Client: The target is malonate decarboxylase acyl carrier protein: MEHLTFDYSAQRAVNARAHVGVVGSGDLEVLLTPNDKMTAHVIVHTSVDGYGHIWKSVLDRFFTRYDGAVQIEINDFGATPGVVALRLAEAVEAQQAAQADGATNKGGDQ

The starting antibody Fv, numbered sequentially along each chain, is: VH: EVQLVQSGAEVKKPGSSVKVSCKASGGTFSFSGISWVRQAPGQGLEWMGVILPILGLTNYAQKFQGRVTITADESTSTAYMELSSLRSEDTAVYYCARESIDTIYFQYWGQGTLVTVSS VL: NFMLTQPHSVSESPGKTVTISCTRSSGSIGSKGLQWYQQRPGSAPTTVIYEANKRPSGVPDRFSGSIDSSSNSASLTISGLKTEDEADYYCQSGEGPSLHYVFGGGTKLTVL

Consultant: All structures and binding changes here are computed predictions, not measurements.

Client: Following heavy-chain Phe31Leu, how does binding compare with the starting design, our first reference?

Consultant: It is predicted to be far worse. Phe31 rests against Ala85 and Leu86 on a target helix, and the mutant cannot be placed reliably. Leucine may be too small to cover that nonpolar patch.

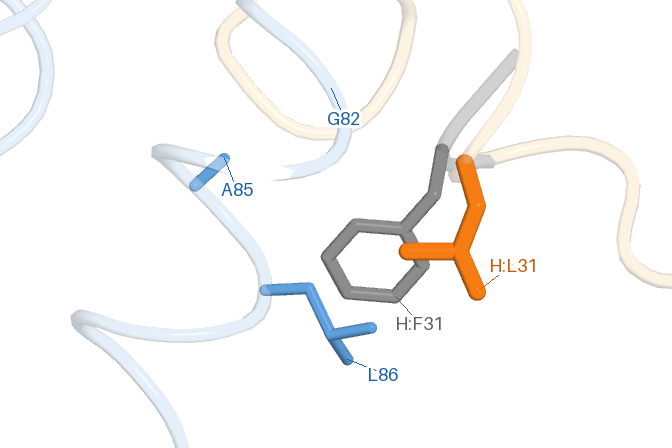
Heavy-chain Phe31Leu overlaid on the reference pose, with the old side chain gray, the new one orange, and target Gly82, Ala85 and Leu86 blue. The close-ups each come from a single predicted structure, whose polar contacts are dashed; the description keeps to bonds found in a majority of the models.

Client: Is heavy-chain Gly33Gln likely to hurt the interaction?

Consultant: No, it is predicted to help greatly. Glycine makes no lasting contact, whereas glutamine reaches far enough to hydrogen-bond to the backbone of target Gly82. Heavy-chain Phe31 also gains target Ala89, while light-chain Leu99 loses target Ile54. This mutant becomes the reference.

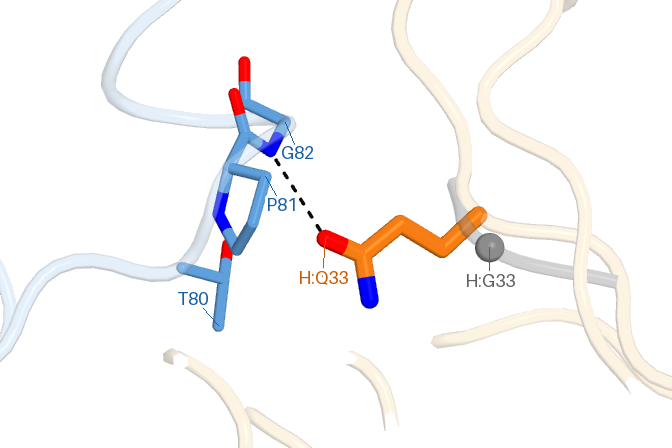
Heavy-chain Gly33Gln with target Thr80, Pro81 and Gly82.

Client: Is binding preserved with heavy-chain Leu55Lys and Leu57Tyr together?

Consultant: No, predicted binding falls sharply. Leu55 lies against target Val58, Arg61 and Ala85, its backbone hydrogen-bonded to Arg61, and Leu57 also touches Val58. The mutant has no dependable pose. Lysine may be repelled by Arg61, but neither mutation can be blamed alone.

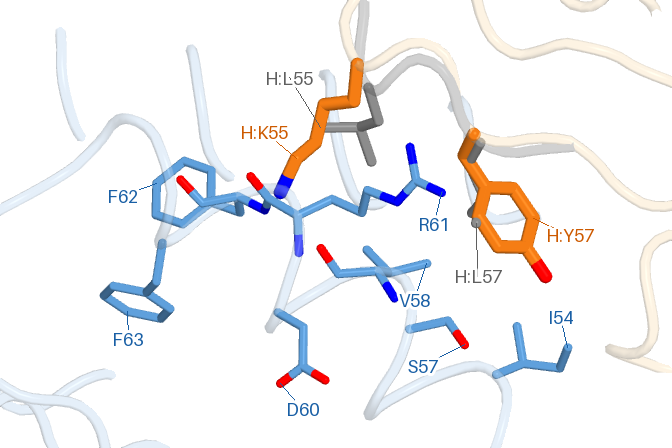
Heavy-chain Leu55Lys and Leu57Tyr overlaid on the reference pose, with target Ser57, Val58 and Arg61.

Client: If the binder carried heavy-chain Leu55Arg, would predicted binding get stronger?

Consultant: No, it is expected to weaken greatly. Again the mutant's placement is uncertain. A positive charge probably suits neither the nonpolar Val58 and Ala85 that leucine covers on the target nor the neighboring Arg61.

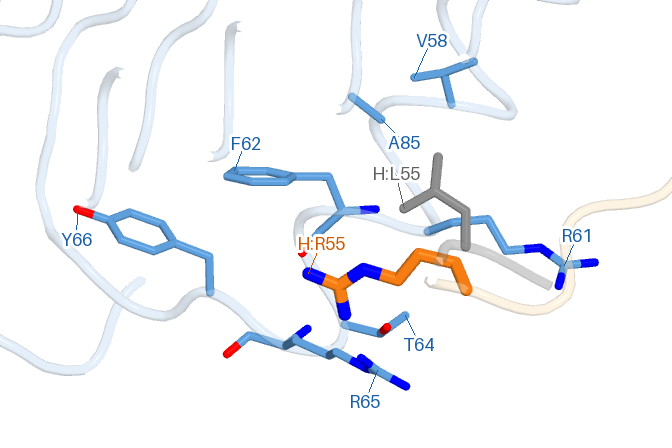
Heavy-chain Leu55Arg overlaid on the reference pose, with target Val58, Arg61, Arg65 and Ala85.

Client: Does light-chain Pro97Ala tend to improve or spoil binding?

Consultant: It tends to spoil it in the predictions. Both residues touch target Tyr51, so the contacts do not explain the loss. Alanine may simply offer less nonpolar surface.

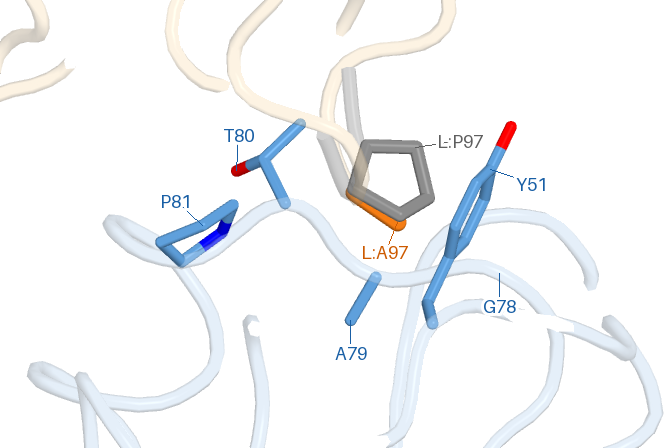
Light-chain Pro97Ala with target Tyr51 and Gly78 to Pro81.

Client: Would heavy-chain Leu55Asp be expected to bind less well than the reference?

Consultant: Yes, much weaker binding is predicted. Aspartate keeps the contact and backbone hydrogen bond with target Arg61 but loses Val58 and Ala85. Heavy-chain Gly56 also loses its backbone bond to that arginine. Even beside a positive residue, nonpolar coverage seems to matter more than opposite charge.

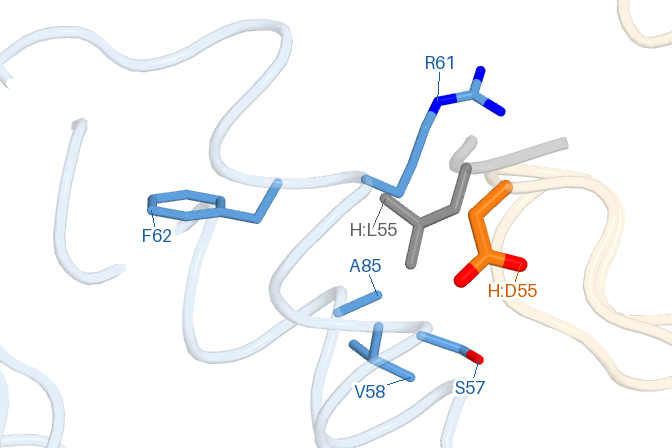
Heavy-chain Leu55Asp with target Val58, Arg61 and Ala85.

Client: Following heavy-chain Asp102Arg and light-chain Pro97Ile, how does the binder compare?

Consultant: It is predicted to bind better. Asp102 has no stable contact, while arginine forms a salt bridge with target Asp27, though close to the like charge of target Arg87. Ile97 keeps proline's contact with target Tyr51, but light-chain Glu95 loses its hydrogen bond to that tyrosine. The credit cannot be divided, and both mutations enter the reference.

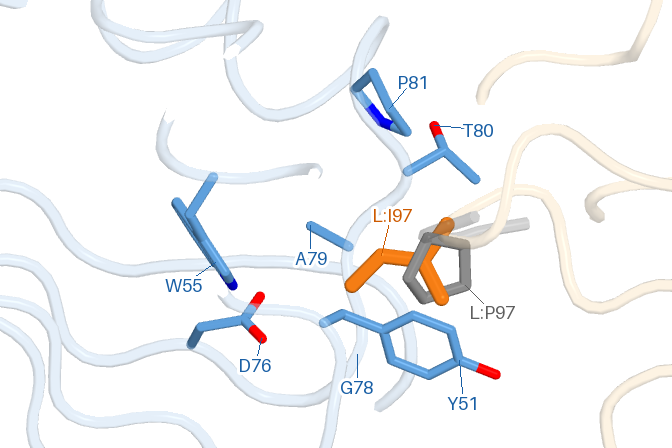
Light-chain Pro97Ile with target Tyr51 and Gly78 to Pro81.

Client: Are heavy-chain Glu99Leu and Ile101Thr together likely to hurt?

Consultant: Yes, a large loss is predicted. Position 99 gives up a faint contact with target Thr80. Where Ile101 only grazes target Val83, threonine sits against it and adds a backbone hydrogen bond to Thr80. However, heavy-chain Gln33 loses its bond to target Gly82. That may outweigh the gains, though either mutation could be responsible.

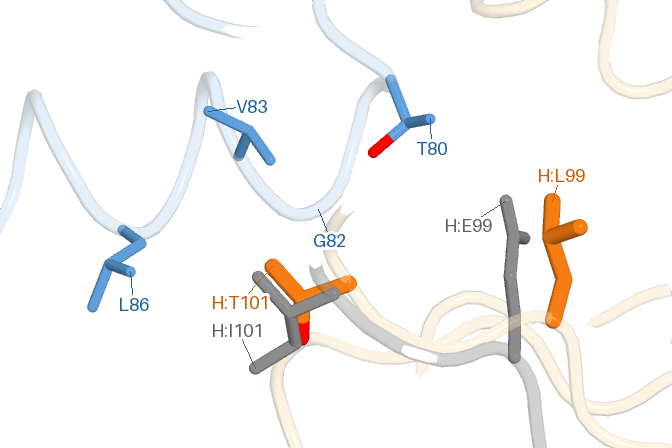
Heavy-chain Glu99Leu and Ile101Thr with target Thr80, Gly82 and Val83.

Client: Is binding preserved in the heavy-chain Ile101Tyr mutant?

Consultant: Yes, predicted binding is essentially preserved. The larger ring lies against target Val83 and Leu86, where isoleucine only brushes Val83. The extra contact brings no clear benefit, so the reference keeps isoleucine.

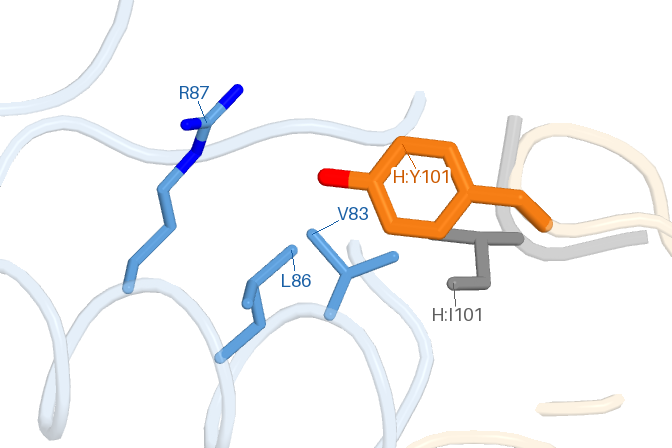
Heavy-chain Ile101Tyr with target Val83, Leu86 and Arg87.

Client: If the binder carried heavy-chain Leu55Tyr, would predicted binding strengthen?

Consultant: No, it is expected to stay about the same. Like leucine in the current reference, tyrosine contacts target Val58, Arg61, Phe62 and Ala85 and makes the backbone bond to Arg61, although heavy-chain Leu57 loses target Val58. A bulky, uncharged replacement seems acceptable here. Leucine stays.

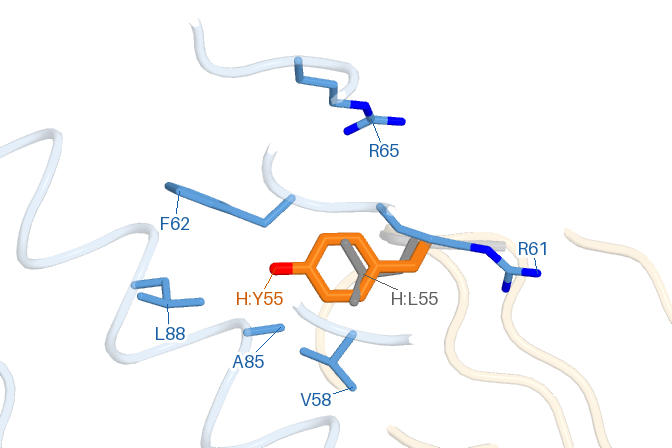
Heavy-chain Leu55Tyr with target Val58, Arg61, Phe62 and Ala85.

Client: Does light-chain Ser98Gly tend to improve or spoil binding?

Consultant: It is predicted to spoil it badly. Serine leans on target Tyr51, whereas glycine holds no contact. Light-chain Leu99 regains target Ile54, and heavy-chain Leu57 loses target Val58. Besides removing a contact, glycine may loosen this CDR-L3 loop.

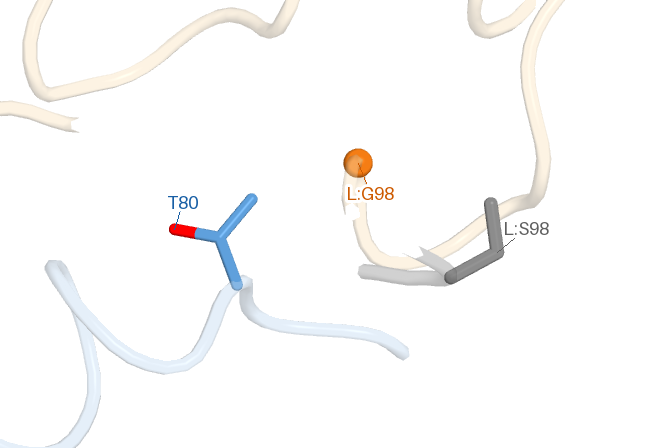
Light-chain Ser98Gly with target Thr80, the reference overlaid on the mutant's pose.

Client: Would heavy-chain Arg102Tyr be expected to bind less well than the reference?

Consultant: No, comparable binding is predicted. The salt bridge to target Asp27 goes, but tyrosine touches target Val83 and hydrogen-bonds to target Arg87, replacing a close approach of like charges. These changes may offset each other. The reference keeps arginine.

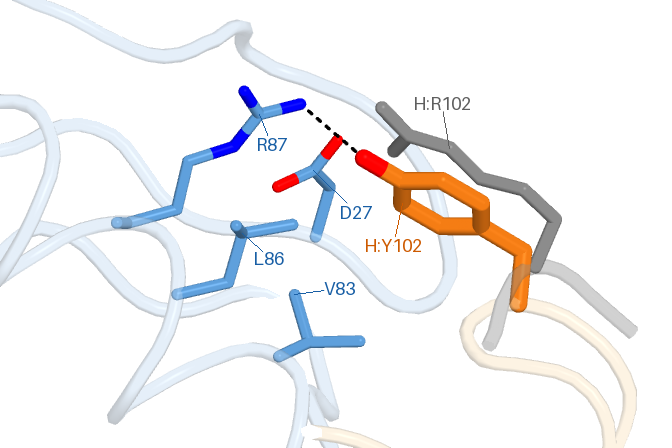
Heavy-chain Arg102Tyr with target Asp27, Val83 and Arg87.

Client: Following heavy-chain Thr103Gly, how does the binder compare?

Consultant: It is modelled as binding better and becomes the reference. Threonine has no persistent contact, and glycine only skims target Thr80, so direct contacts explain little. Removing the side chain may let CDR-H3 settle more easily against the target.

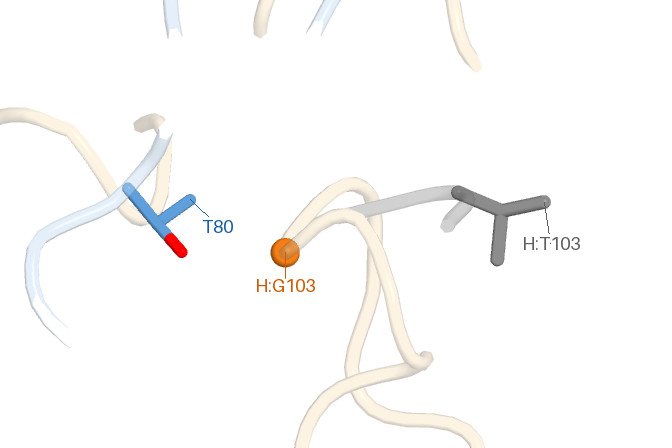
Heavy-chain Thr103Gly with target Thr80, the previous reference overlaid on the mutant's pose.

Client: Is heavy-chain Gly103His likely to hurt the interaction?

Consultant: Yes, it is predicted to hurt. The slight touch on target Thr80 disappears, and heavy-chain Arg102 no longer packs against target Asp27. With threonine also less favorable, this suggests the loop benefits from glycine's small size or backbone freedom.

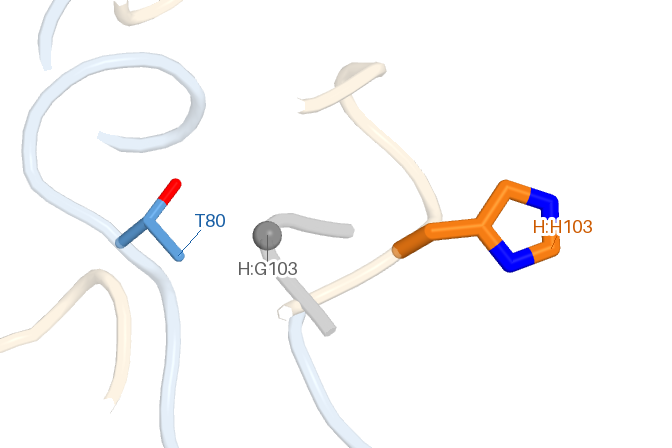
Heavy-chain Gly103His with target Thr80.

Client: Is binding preserved in the heavy-chain Arg102Asn mutant?

Consultant: Yes, computed binding is essentially unchanged. In this reference, arginine lies against target Gly26 and Asp27, hydrogen-bonding to the former's backbone and forming a salt bridge with the latter. Asparagine merely grazes target Thr80, while heavy-chain Leu57 gains target Ser57. The salt bridge therefore looks dispensable, though arginine is retained.

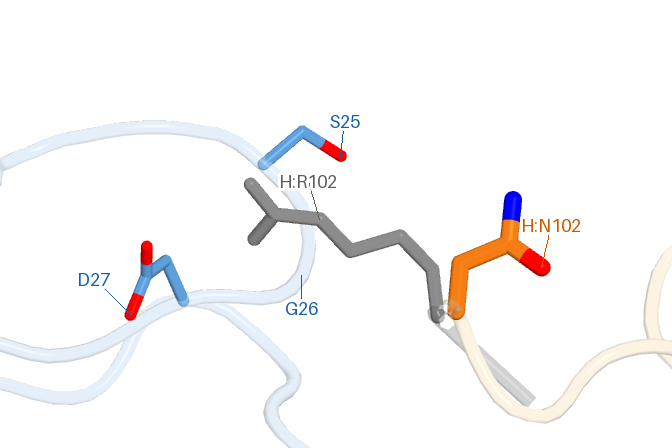
Heavy-chain Arg102Asn with target Ser25, Gly26 and Asp27.

Client: Does light-chain Ile97Thr tend to improve or spoil binding?

Consultant: It tends to spoil predicted binding. Isoleucine contacts target Val48, Tyr51 and Gly78. Threonine keeps the last two and adds target Ala79 and Thr80, but loses Val48. A smaller, more polar side chain probably suits the valine and tyrosine surface less well.

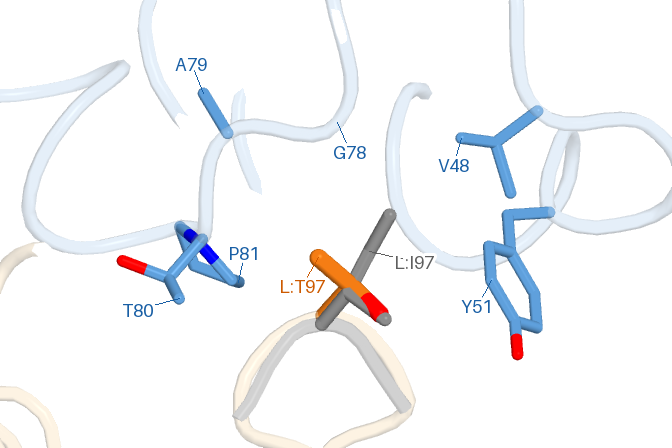
Light-chain Ile97Thr with target Val48, Tyr51 and Gly78 to Pro81.

Client: Which design ranks best overall?

Consultant: The one carrying heavy-chain Gly33Gln, Asp102Arg and Thr103Gly with light-chain Pro97Ile, which is predicted to bind far better than the start and has a confidently modelled interface. Its sequence is: VH: EVQLVQSGAEVKKPGSSVKVSCKASGGTFSFSQISWVRQAPGQGLEWMGVILPILGLTNYAQKFQGRVTITADESTSTAYMELSSLRSEDTAVYYCARESIRGIYFQYWGQGTLVTVSS VL: NFMLTQPHSVSESPGKTVTISCTRSSGSIGSKGLQWYQQRPGSAPTTVIYEANKRPSGVPDRFSGSIDSSSNSASLTISGLKTEDEADYYCQSGEGISLHYVFGGGTKLTVL

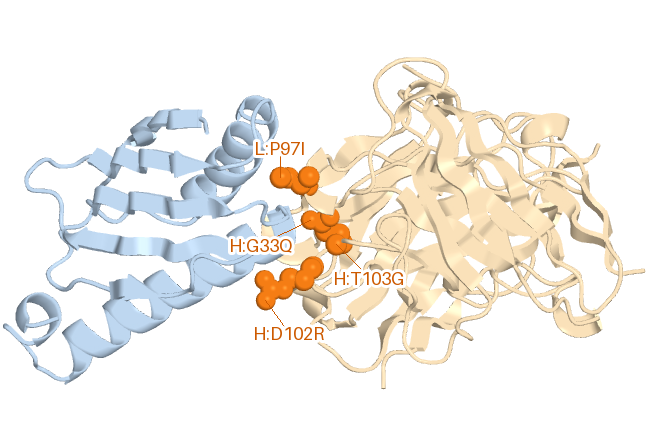
The final complex, with the target pale blue, the binder pale orange and side chains that differ from the start as orange spheres.

Client: What does this target want from a binder?

Consultant: The predictions favor bulky, uncharged side chains against its helices: heavy-chain Phe31 on target Ala85, Leu86 and Ala89, and leucine or tyrosine at heavy-chain 55 on target Val58, Arg61 and Ala85. Hydrogen bonds accompany this packing, from heavy-chain Gln33 to the target Gly82 backbone and from the backbones of heavy-chain 55 and 56 to target Arg61.

Around target Tyr51, they favor a sizeable nonpolar residue such as isoleucine at light-chain 97, with serine at 98. In the heavy chain, glycine is preferred at 103, while 101 accepts isoleucine or tyrosine and 102 accepts arginine, tyrosine or asparagine.

On the heavy chain, they argue against either charge at 55, leucine at 31, threonine or histidine at 103, and pairing Glu99Leu with Ile101Thr. On the light chain, they disfavor alanine or threonine at 97 and glycine at 98.